# Side-chain requirements for a minibinder against a bacterial Cache domain protein

A surface that mixes hydrophobic side chains, charged groups and exposed backbone poses a difficult chemical problem: a binder must cover the nonpolar parts without stripping water from polar groups that it cannot pair. The site examined here, on a bacterial single Cache domain-containing protein, was of this kind. All effects on binding were inferred from computed models of the complex and their calculated interface quality, so neither structures nor outcomes were measured.

Target sequence: MKGIGWLVGLAVLAVGLPLRAQQPGSDILPGEAIGAARIGMAMDEVVRVAQGFGQTRDQAREAGREVCNVDDGVGICAYDYYFYEDKREATQTPGLVLAVVTDDPRFKLRGGVGVGSTLVEFLRAYDTNPEWLGGGYLEWTSKGLLVGLRRGARGAEVAVVGVFKPRPSAVRAEAGTGRGAGAYP

Starting binder, a helical protein of 67 residues: MSEEEEERLRELRIELEEAFQKAIKKATSPEEKYEIERLFALAQKEFEKKKEDSIKELIEILKELAE

Folding the sequences together gives this model.
């Protein structure tokens, strides 16, 4: 890296300026990122990136580490854990981002939907069908996309959007498999 | 499943179909109808899993669209 740093540094510097301006209207990438917070990024790096604006909160939760940045009452949080498909036990990647969640309407998916969209507007822009998790949450499991709903003035509205590391839908347990409880229930 | 669970699910299916038909009748464009049909399909998937709370949530969403 240092051996080619001058030429790479010039290219990186030019790219770096657009990076500081990279809050475009399509900043939610399912399975990958919200804004500057990326799946697989070090949680310590999330803290450093967040220091550029807002107020940063770095906390231990029961299931793992949470790093949030809050600005004007809305935020983005990165987690090194995630509760896949209603499981009570979290999947953990200690020190590495596994999920990112936001309630900030400034972050959008392709098609311009996000927090503040109605459910109907969101479904129109994102045409694969989700799993319904309950409690107003729906998940495109294979895409690594999570949506939480609230009741709003226009009916069901998106209150939060999350991204997480996807896993194959084939590992989803079929109803009634009962293997772990092999004795009759 | 118990007879009580079967009865609750049957009642929810009737309620779902009523909410769906009202929402479809109120919809004014093919695009709206398509999205209402997607919500109905999501609810039918929850019936396959017998997830009563999820079914109830989807019914309430359809009722709100039907006003």
């Amino acid at each position: 890296m240092k051996g080619i740093g001058w030429l790479v540094g010039l290219a990186v510097l030019a790219v770096g300026l657009p990076l500081r301006a990279q809050q475009p209207g399509s900043d939610i990438l399912p399975g990958e990122a919200i804004g500057a917070a990326r799946i697989g990024m070090a949680m310590d790096e999330v803290v450093r990136v967040a220091q550029g604006f807002g107020q940063t909160r770095d906390q231990a939760r029961e299931a793992g580490r949470e790093v949030c940045n809050v600005d004007d009452g809305v935020g983005i949080c990165a987690y090194d854990y995630y509760f896949y498909e209603d499981k009570r036990e979290a999947t953990q990647t200690p020190g590495l981002v596994l999920a990112v969640v936001t309630d900030d309407p400034r972050f959008k998916l392709r098609g311009g939907v996000g927090v503040g969209s109605t459910l109907v507007e969101f479904l129109r822009a994102y045409d694969t069908n989700p799993e319904w998790l309950g409690g107003g949450y729906l998940e495109w499991t294979s895409k690594g996309l999570l949506v939480g709903l609230r009741r709003g003035a226009r009916g069901a509205e998106v209150a939060v959007v999350g991204v997480f590391k996807p896993r194959p839908s084939a590992v989803r347990a079929e109803a009634g498999t009962g293997r772990g409880a092999g004795a009759y229930p | 499943m118990s007879e009580e669970e079967e009865e609750r699910l049957r009642e929810l299916r009737i309620e779902l179909e009523e909410a769906f038909q009202k929402a479809i009748k109120k919809a004014t464009s093919p695009e709206e109808k398509y999205e209402i049909e997607r919500l109905f399909a999501l609810a039918q998937k929850e019936f396959e899993k017998k997830k009563e709370d999820s079914i109830k949530e989807l019914i309430e969403i359809l009722k709100e669209l039907a006003e």

A script chose the substitutions, all of them in the binder. Each mutant was built from, and compared with, the best design so far, termed the reference. The starting design had no reliably modelled position on the target, so its residues had no assignable contacts.

## The binder's second and third helices

The first mutant changed arginine 38 to tyrosine, leucine 42 to phenylalanine and lysine 45 to arginine, all in the second helix. It was predicted to impair binding, and its placement remained uncertain.

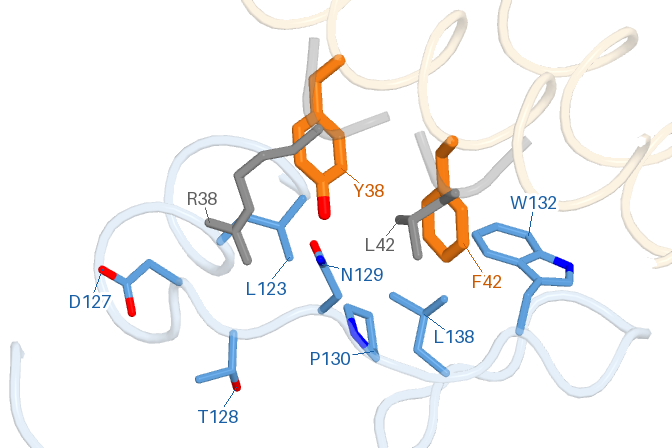
Arginine 38 to tyrosine and leucine 42 to phenylalanine near target Leu123, Pro130 and Trp132, with old side chains gray, new ones orange and target residues blue. Here and below, any dashes link polar atoms that lie close in one sampled model; only those that persist from model to model count as bonds in the text.

Glutamate 35 to tyrosine and glutamate 46 to tyrosine, in the second helix, were combined with glutamate 57 to aspartate in the third. Predicted binding suffered, and the added rings brought no defined interface.

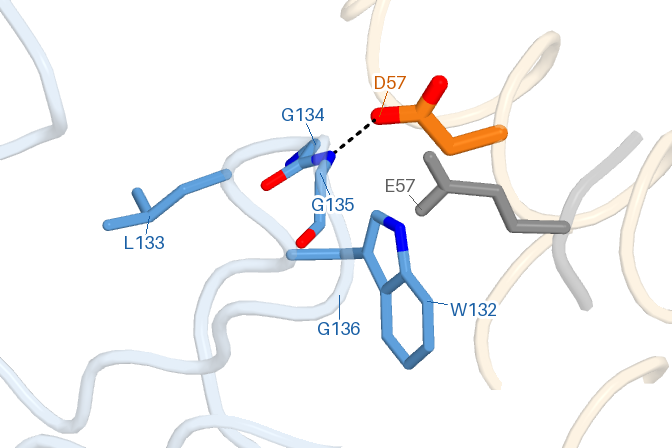
Glutamate 57 to aspartate beside target residues Trp132 through Gly136.

Glutamate 57 to aspartate recurred with leucine 39 to aspartate in the second helix and leucine 65 to isoleucine in the third. This set also impaired modelled binding, leaving no dependable contacts to interpret.

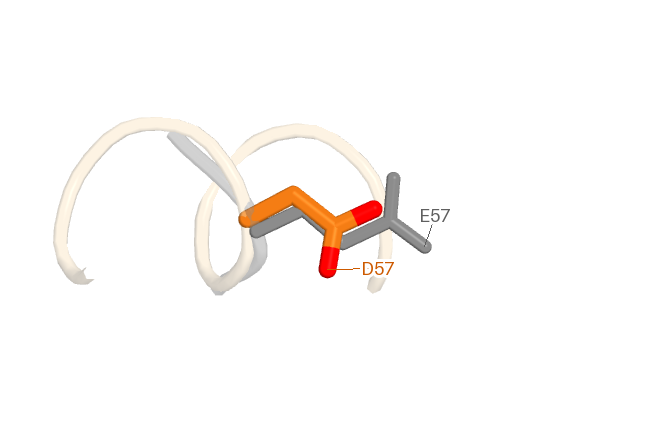
Glutamate 57 to aspartate, with the old binder overlaid on the new pose and no target residue nearby.

Another mutant shortened side chains through arginine 38 to lysine, glutamate 46 to aspartate and, in the third helix, isoleucine 61 to valine. Binding was predicted to weaken, and docking stayed unresolved.

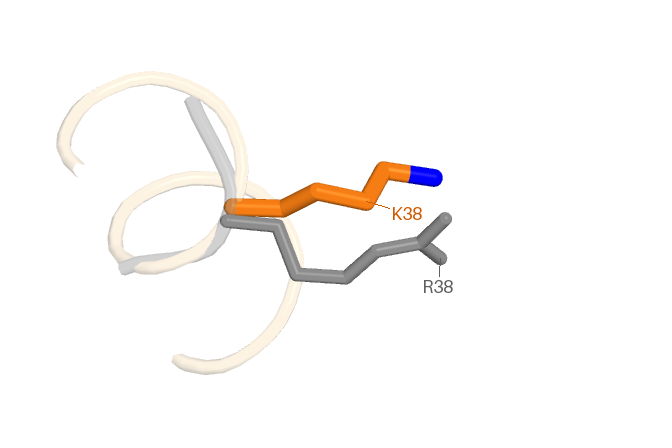
Arginine 38 to lysine in overlaid binders, with no target residue in range.

Glutamate 32 to phenylalanine, early in the second helix, accompanied arginine 38 to histidine and, in the following loop, lysine 51 to arginine. The computed effect was an impairment, for which no structural reason could be assigned.

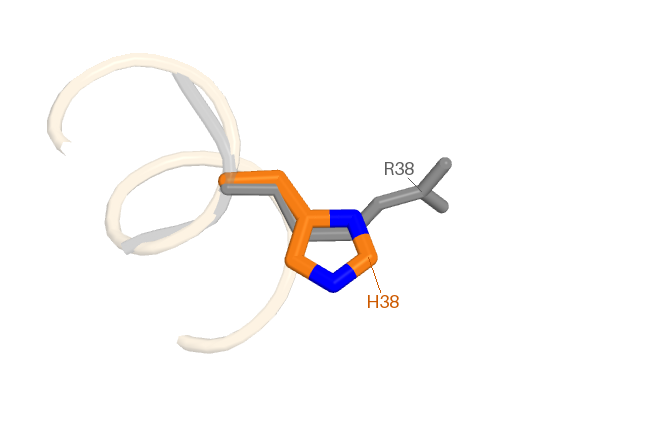
Arginine 38 to histidine after superposition, without neighbouring target residues.

Next, glutamate 31 to arginine was paired with arginine 38 to methionine in the second helix. The pair was predicted to impair binding and gave no settled orientation.

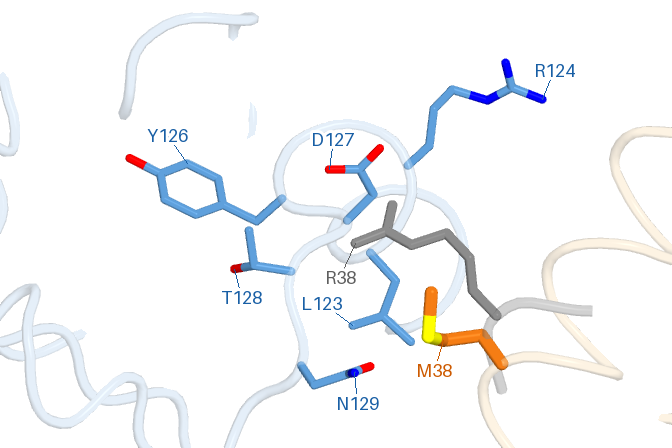
Arginine 38 to methionine near target Leu123, Arg124 and Asn129.

Glutamate 32 to aspartate and lysine 45 to arginine came with leucine 58 to glutamine in the third helix. Modelled binding declined, again without a trustworthy complex.

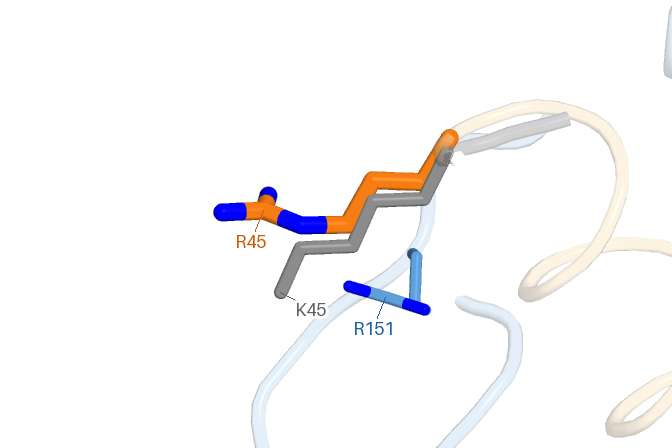
Lysine 45 to arginine near target Arg151, with the old binder overlaid on the new pose.

A charge reversal, glutamate 46 to lysine, was joined by lysine 51 to arginine and, late in the third helix, glutamate 64 to aspartate. Together they were expected to impair binding, and the interface remained undefined.

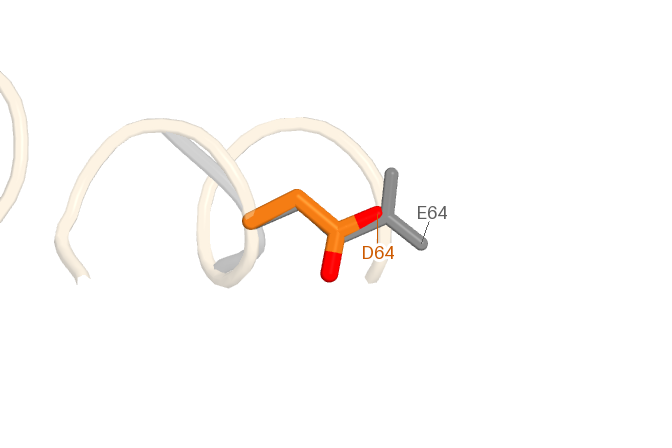
Glutamate 64 to aspartate in superposed binders, with no target residue close enough to draw.

Lysine 51 to glutamate was then tested with glutamate 57 to aspartate. Predicted binding was poorer and placement still ambiguous, so the starting design remained the reference.

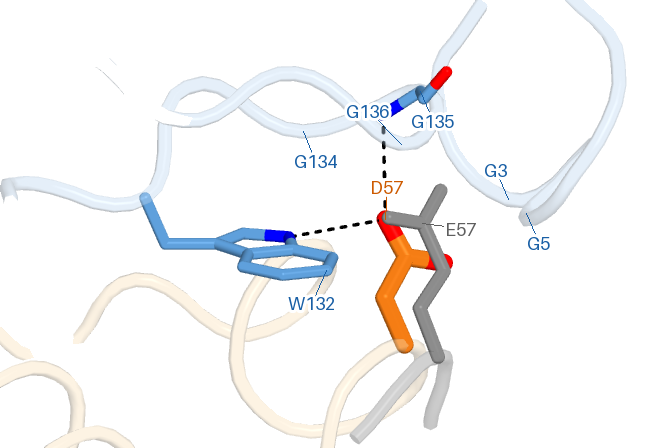
Glutamate 57 to aspartate near target Trp132, Gly134 and Gly135.

Arginine 38 to methionine returned, now with lysine 49 to arginine further along the second helix. This mutant was predicted to improve binding greatly and became the reference. In the now well-defined complex, binder Met38 rested against Val120 and Leu123 on a target helix, while binder Arg49 lay against target Glu131 and hydrogen-bonded to the backbone of target Pro130. A flexible, uncharged methionine plausibly suited that hydrophobic patch better than arginine. It had not helped alongside Arg31 in the binder, however, so its effect probably depended on context, and credit belonged to the pair.

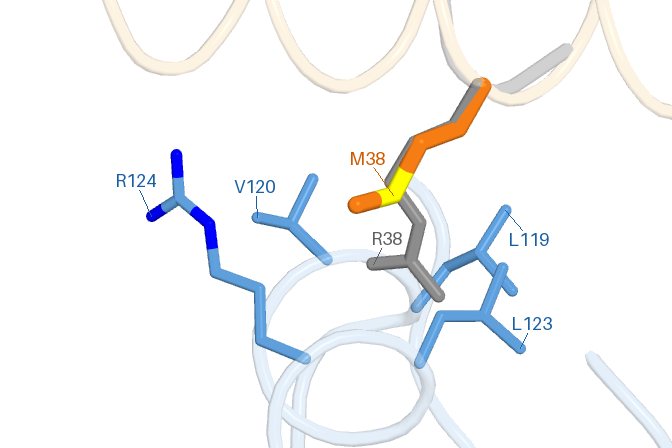
Arginine 38 to methionine near target Leu119, Val120, Leu123 and Arg124, with the old binder overlaid on the new pose.

## The target helix and its adjoining loop

The next mutant carried glutamate 31 to aspartate, tyrosine 34 to phenylalanine and serine 54 to asparagine. In the second helix, Glu31 had grazed target Val120 and Tyr34 had covered target Val120 and Arg124; in the third, Ser54 had touched target Trp132 and hydrogen-bonded to its backbone. Binding was predicted to be impaired. Binder Asp31 formed a salt bridge with target Arg124, Phe34 also reached target Leu123, and Asn54 kept the serine's contacts. The binder shifted, though, and its Glu35, Met38 and Leu39 lost packing against target Ala156, Val120 and Leu119, respectively, which may have outweighed the gains.

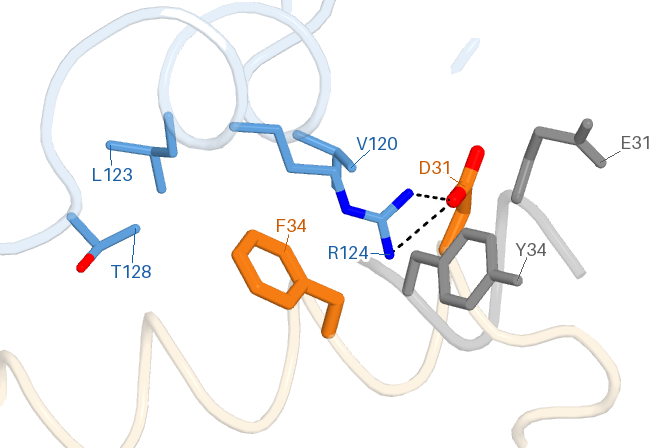
Tyrosine 34 to phenylalanine and glutamate 31 to aspartate beside target Val120, Leu123 and Arg124.

Tyrosine 34 to isoleucine was combined with leucine 42 to phenylalanine and leucine 65 to lysine. While binder Tyr34 had met the target helix, Leu42 had nestled among target Pro130, Trp132 and Leu138, and Leu65 had brushed target Arg151. A large impairment was predicted, and the binder could no longer be placed reliably. Replacing an aromatic ring with a β-branched residue may have cost packing, but that substitution was not isolated.

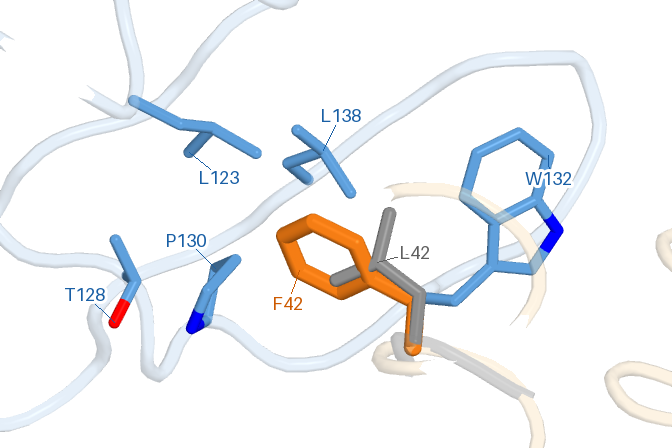
Leucine 42 to phenylalanine among target Pro130, Trp132 and Leu138, with the mutant overlaid on the reference pose.

Lysine 45 to phenylalanine and isoleucine 61 to leucine altered residues that had, respectively, skimmed target Asn129 and leaned on target Trp132. They severely impaired computed binding. No credible docking survived, perhaps because a phenyl ring suited the polar loop poorly or because leucine fitted the tryptophan differently.

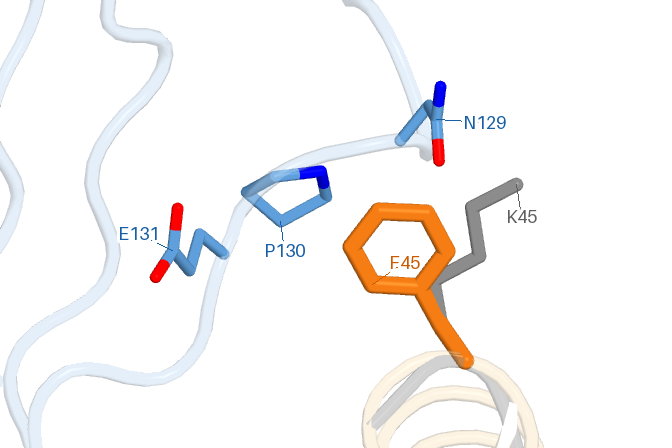
Lysine 45 to phenylalanine near target Asn129, Pro130 and Glu131, with the mutant overlaid on the reference pose.

Glutamate 31 to aspartate and tyrosine 34 to phenylalanine reappeared opposite the target helix, this time with glutamate 46 to asparagine. Binder Glu46 had contacted target Trp132 and hydrogen-bonded to its backbone, close to the like charge of target Glu131. The prediction was for weaker binding. Binder Asn46 made only marginal contact with the tryptophan, and despite new salt bridges, the shifted binder lost the same packing at positions 35, 38 and 39 as the earlier Asp31 and Phe34 mutant. That repetition suggested the shared substitutions were responsible.

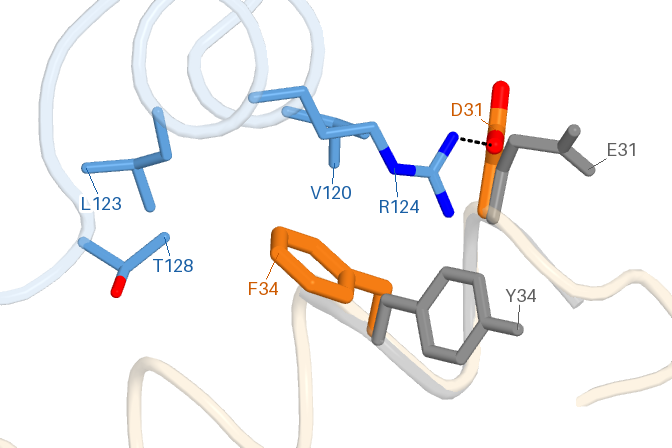
Tyrosine 34 to phenylalanine and glutamate 31 to aspartate near target Val120, Leu123 and Arg124, with the binders superposed.

Methionine 38 to arginine and arginine 49 to glycine replaced the side chains that had engaged the target's hydrophobic helix patch and its Pro130 and Glu131. This was predicted to impair binding greatly. Binder Arg38 hydrogen-bonded to target Asn129 and the backbone of target Leu123, Tyr126 and Thr128, whereas Gly49 held no lasting contact. The binder moved, and its Tyr34 left target Val120 and Arg124. Arginine may have drawn the helix toward polar partners, and glycine may have destabilized it.

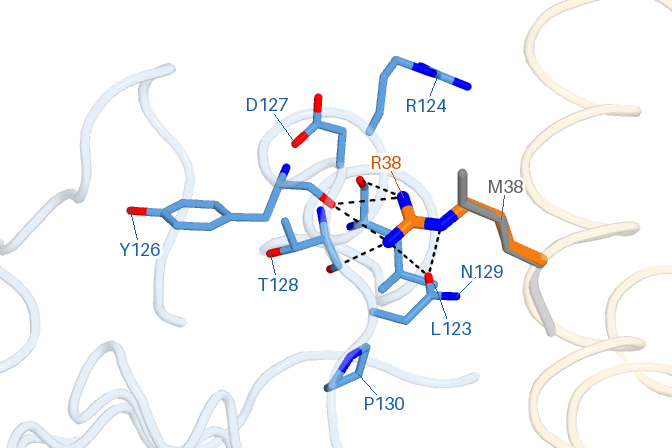
Methionine 38 to arginine near target Leu123, Tyr126, Thr128 and Asn129, with the binders superposed.

## The strand around target Trp132

Leucine 42 to phenylalanine, glutamate 46 to asparagine and serine 54 to asparagine were then made together. Each old residue had touched target Trp132, the latter two also hydrogen-bonding to its backbone. The combination was predicted to improve binding and was carried forward as the reference.

Binder Phe42 sat among target Pro130, Trp132 and Leu138, and both asparagines preserved the backbone hydrogen bonds. As the binder shifted, its Leu39 moved from target Leu119 to Trp132 and its Lys45 bonded to the backbone of target Pro130. Binder Met38 lost target Val120, and binder Lys51 lost a salt bridge to target Glu131. Fuller packing and relief of repulsion from Glu131 were likely explanations. Each substitution had also appeared in a poorer mutant, so the benefit seemed to depend on the accompanying residues.

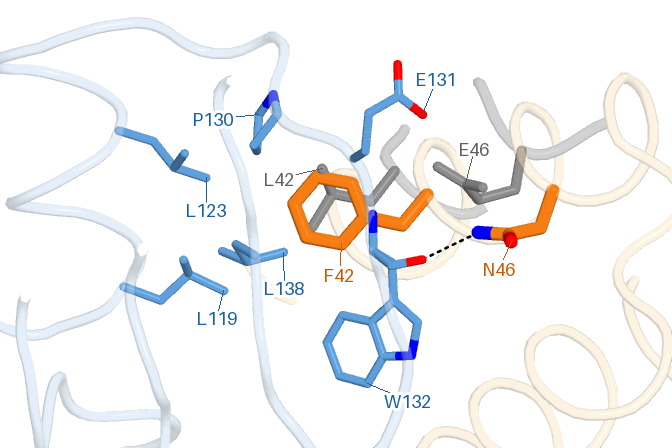
Leucine 42 to phenylalanine and glutamate 46 to asparagine beside target Pro130, Glu131, Trp132 and Leu138.

Alanine 41 to lysine, in the second helix, came with arginine 49 to leucine and glutamate 64 to aspartate. Of the old residues, only Arg49 had steadily engaged the target, through packing and a salt bridge with its Glu131. Predicted binding was essentially unchanged, and the reference was kept. Binder Leu49 scarcely reached that glutamate, and Asp64 stayed free. Binder Lys41 hydrogen-bonded to target Asn129 and the Thr128 backbone, while binder Lys45 lost its bonds to that loop, so gains and losses may have cancelled.

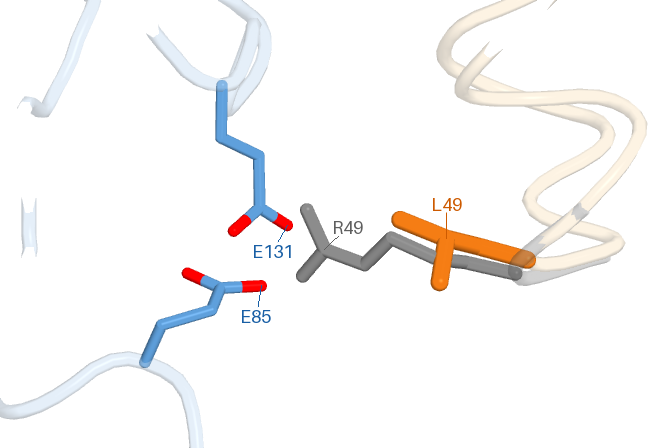
Arginine 49 to leucine near target Glu85 and Glu131.

Glutamate 31 to aspartate was paired with arginine 49 to leucine. Binder Glu31 had lightly touched target Val120 and Arg124, and binder Arg49 had paired with target Glu131. The mutant was predicted to leave binding about the same and was not adopted. Its Asp31 packed against target Val120 and formed a salt bridge with target Arg124, while its Leu49 only grazed target Glu131. Either one salt bridge compensated for the other, or neither mattered much.

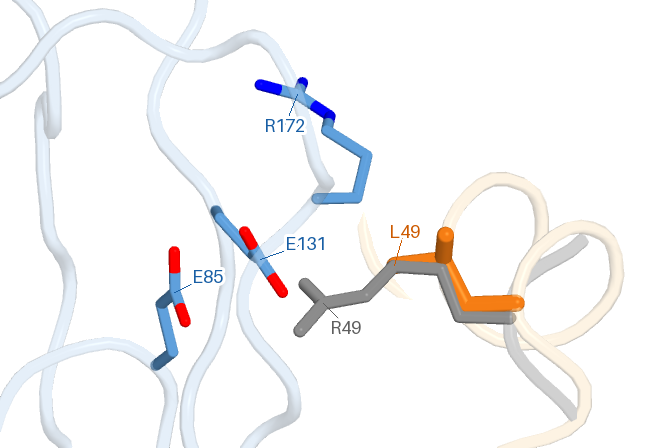
Arginine 49 to leucine with target Glu85, Glu131 and Arg172.

## The interface as a whole

The best design carried Met38, Phe42, Asn46, Arg49 and Asn54. It had a confidently modelled interface and was predicted to bind far better than the starting design.

Final sequence: MSEEEEERLRELRIELEEAFQKAIKKATSPEEKYEIEMLFAFAQKNFERKKEDNIKELIEILKELAE

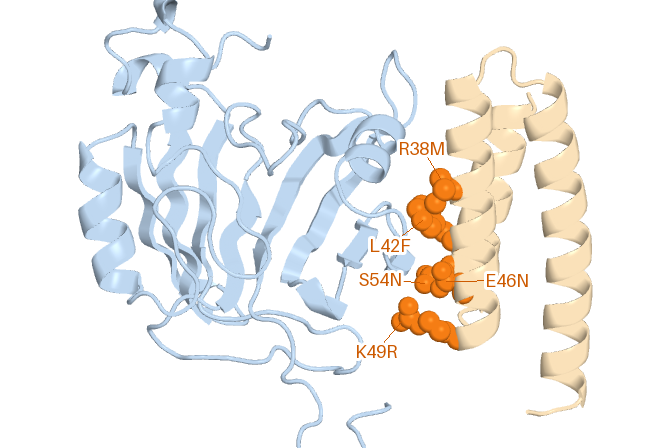
The final complex, with the target pale blue, the binder pale orange and side chains that differ from the start as orange spheres.

The predictions favored a binder that surrounded target Trp132 with hydrophobic side chains, here Leu39, Phe42, Leu58 and Ile61. On the target helix, they favored the aromatic binder Tyr34 against Val120 and Arg124, and the flexible, nonpolar binder Met38 against Leu123. Polar binder residues engaged exposed target backbone: neutral Asn46 and Asn54 at Trp132, Lys45 at Pro130, Glu57 at Gly135 and Glu35 at Ala156. Binder Glu35 also paired with target Arg151, and binder Arg49 with target Glu131, although Arg49 appeared replaceable in the combinations tested.

The predictions disfavored mutants that replaced binder Tyr34, combined Phe45 with Leu61, or restored Arg38 alongside Gly49. Because substitutions always came in groups, these cautions applied most firmly to the combinations. Extra salt bridges and hydrogen bonds were not enough to improve predicted binding, which was best when polar contacts accompanied nonpolar packing on both the target helix and its neighbouring tryptophan.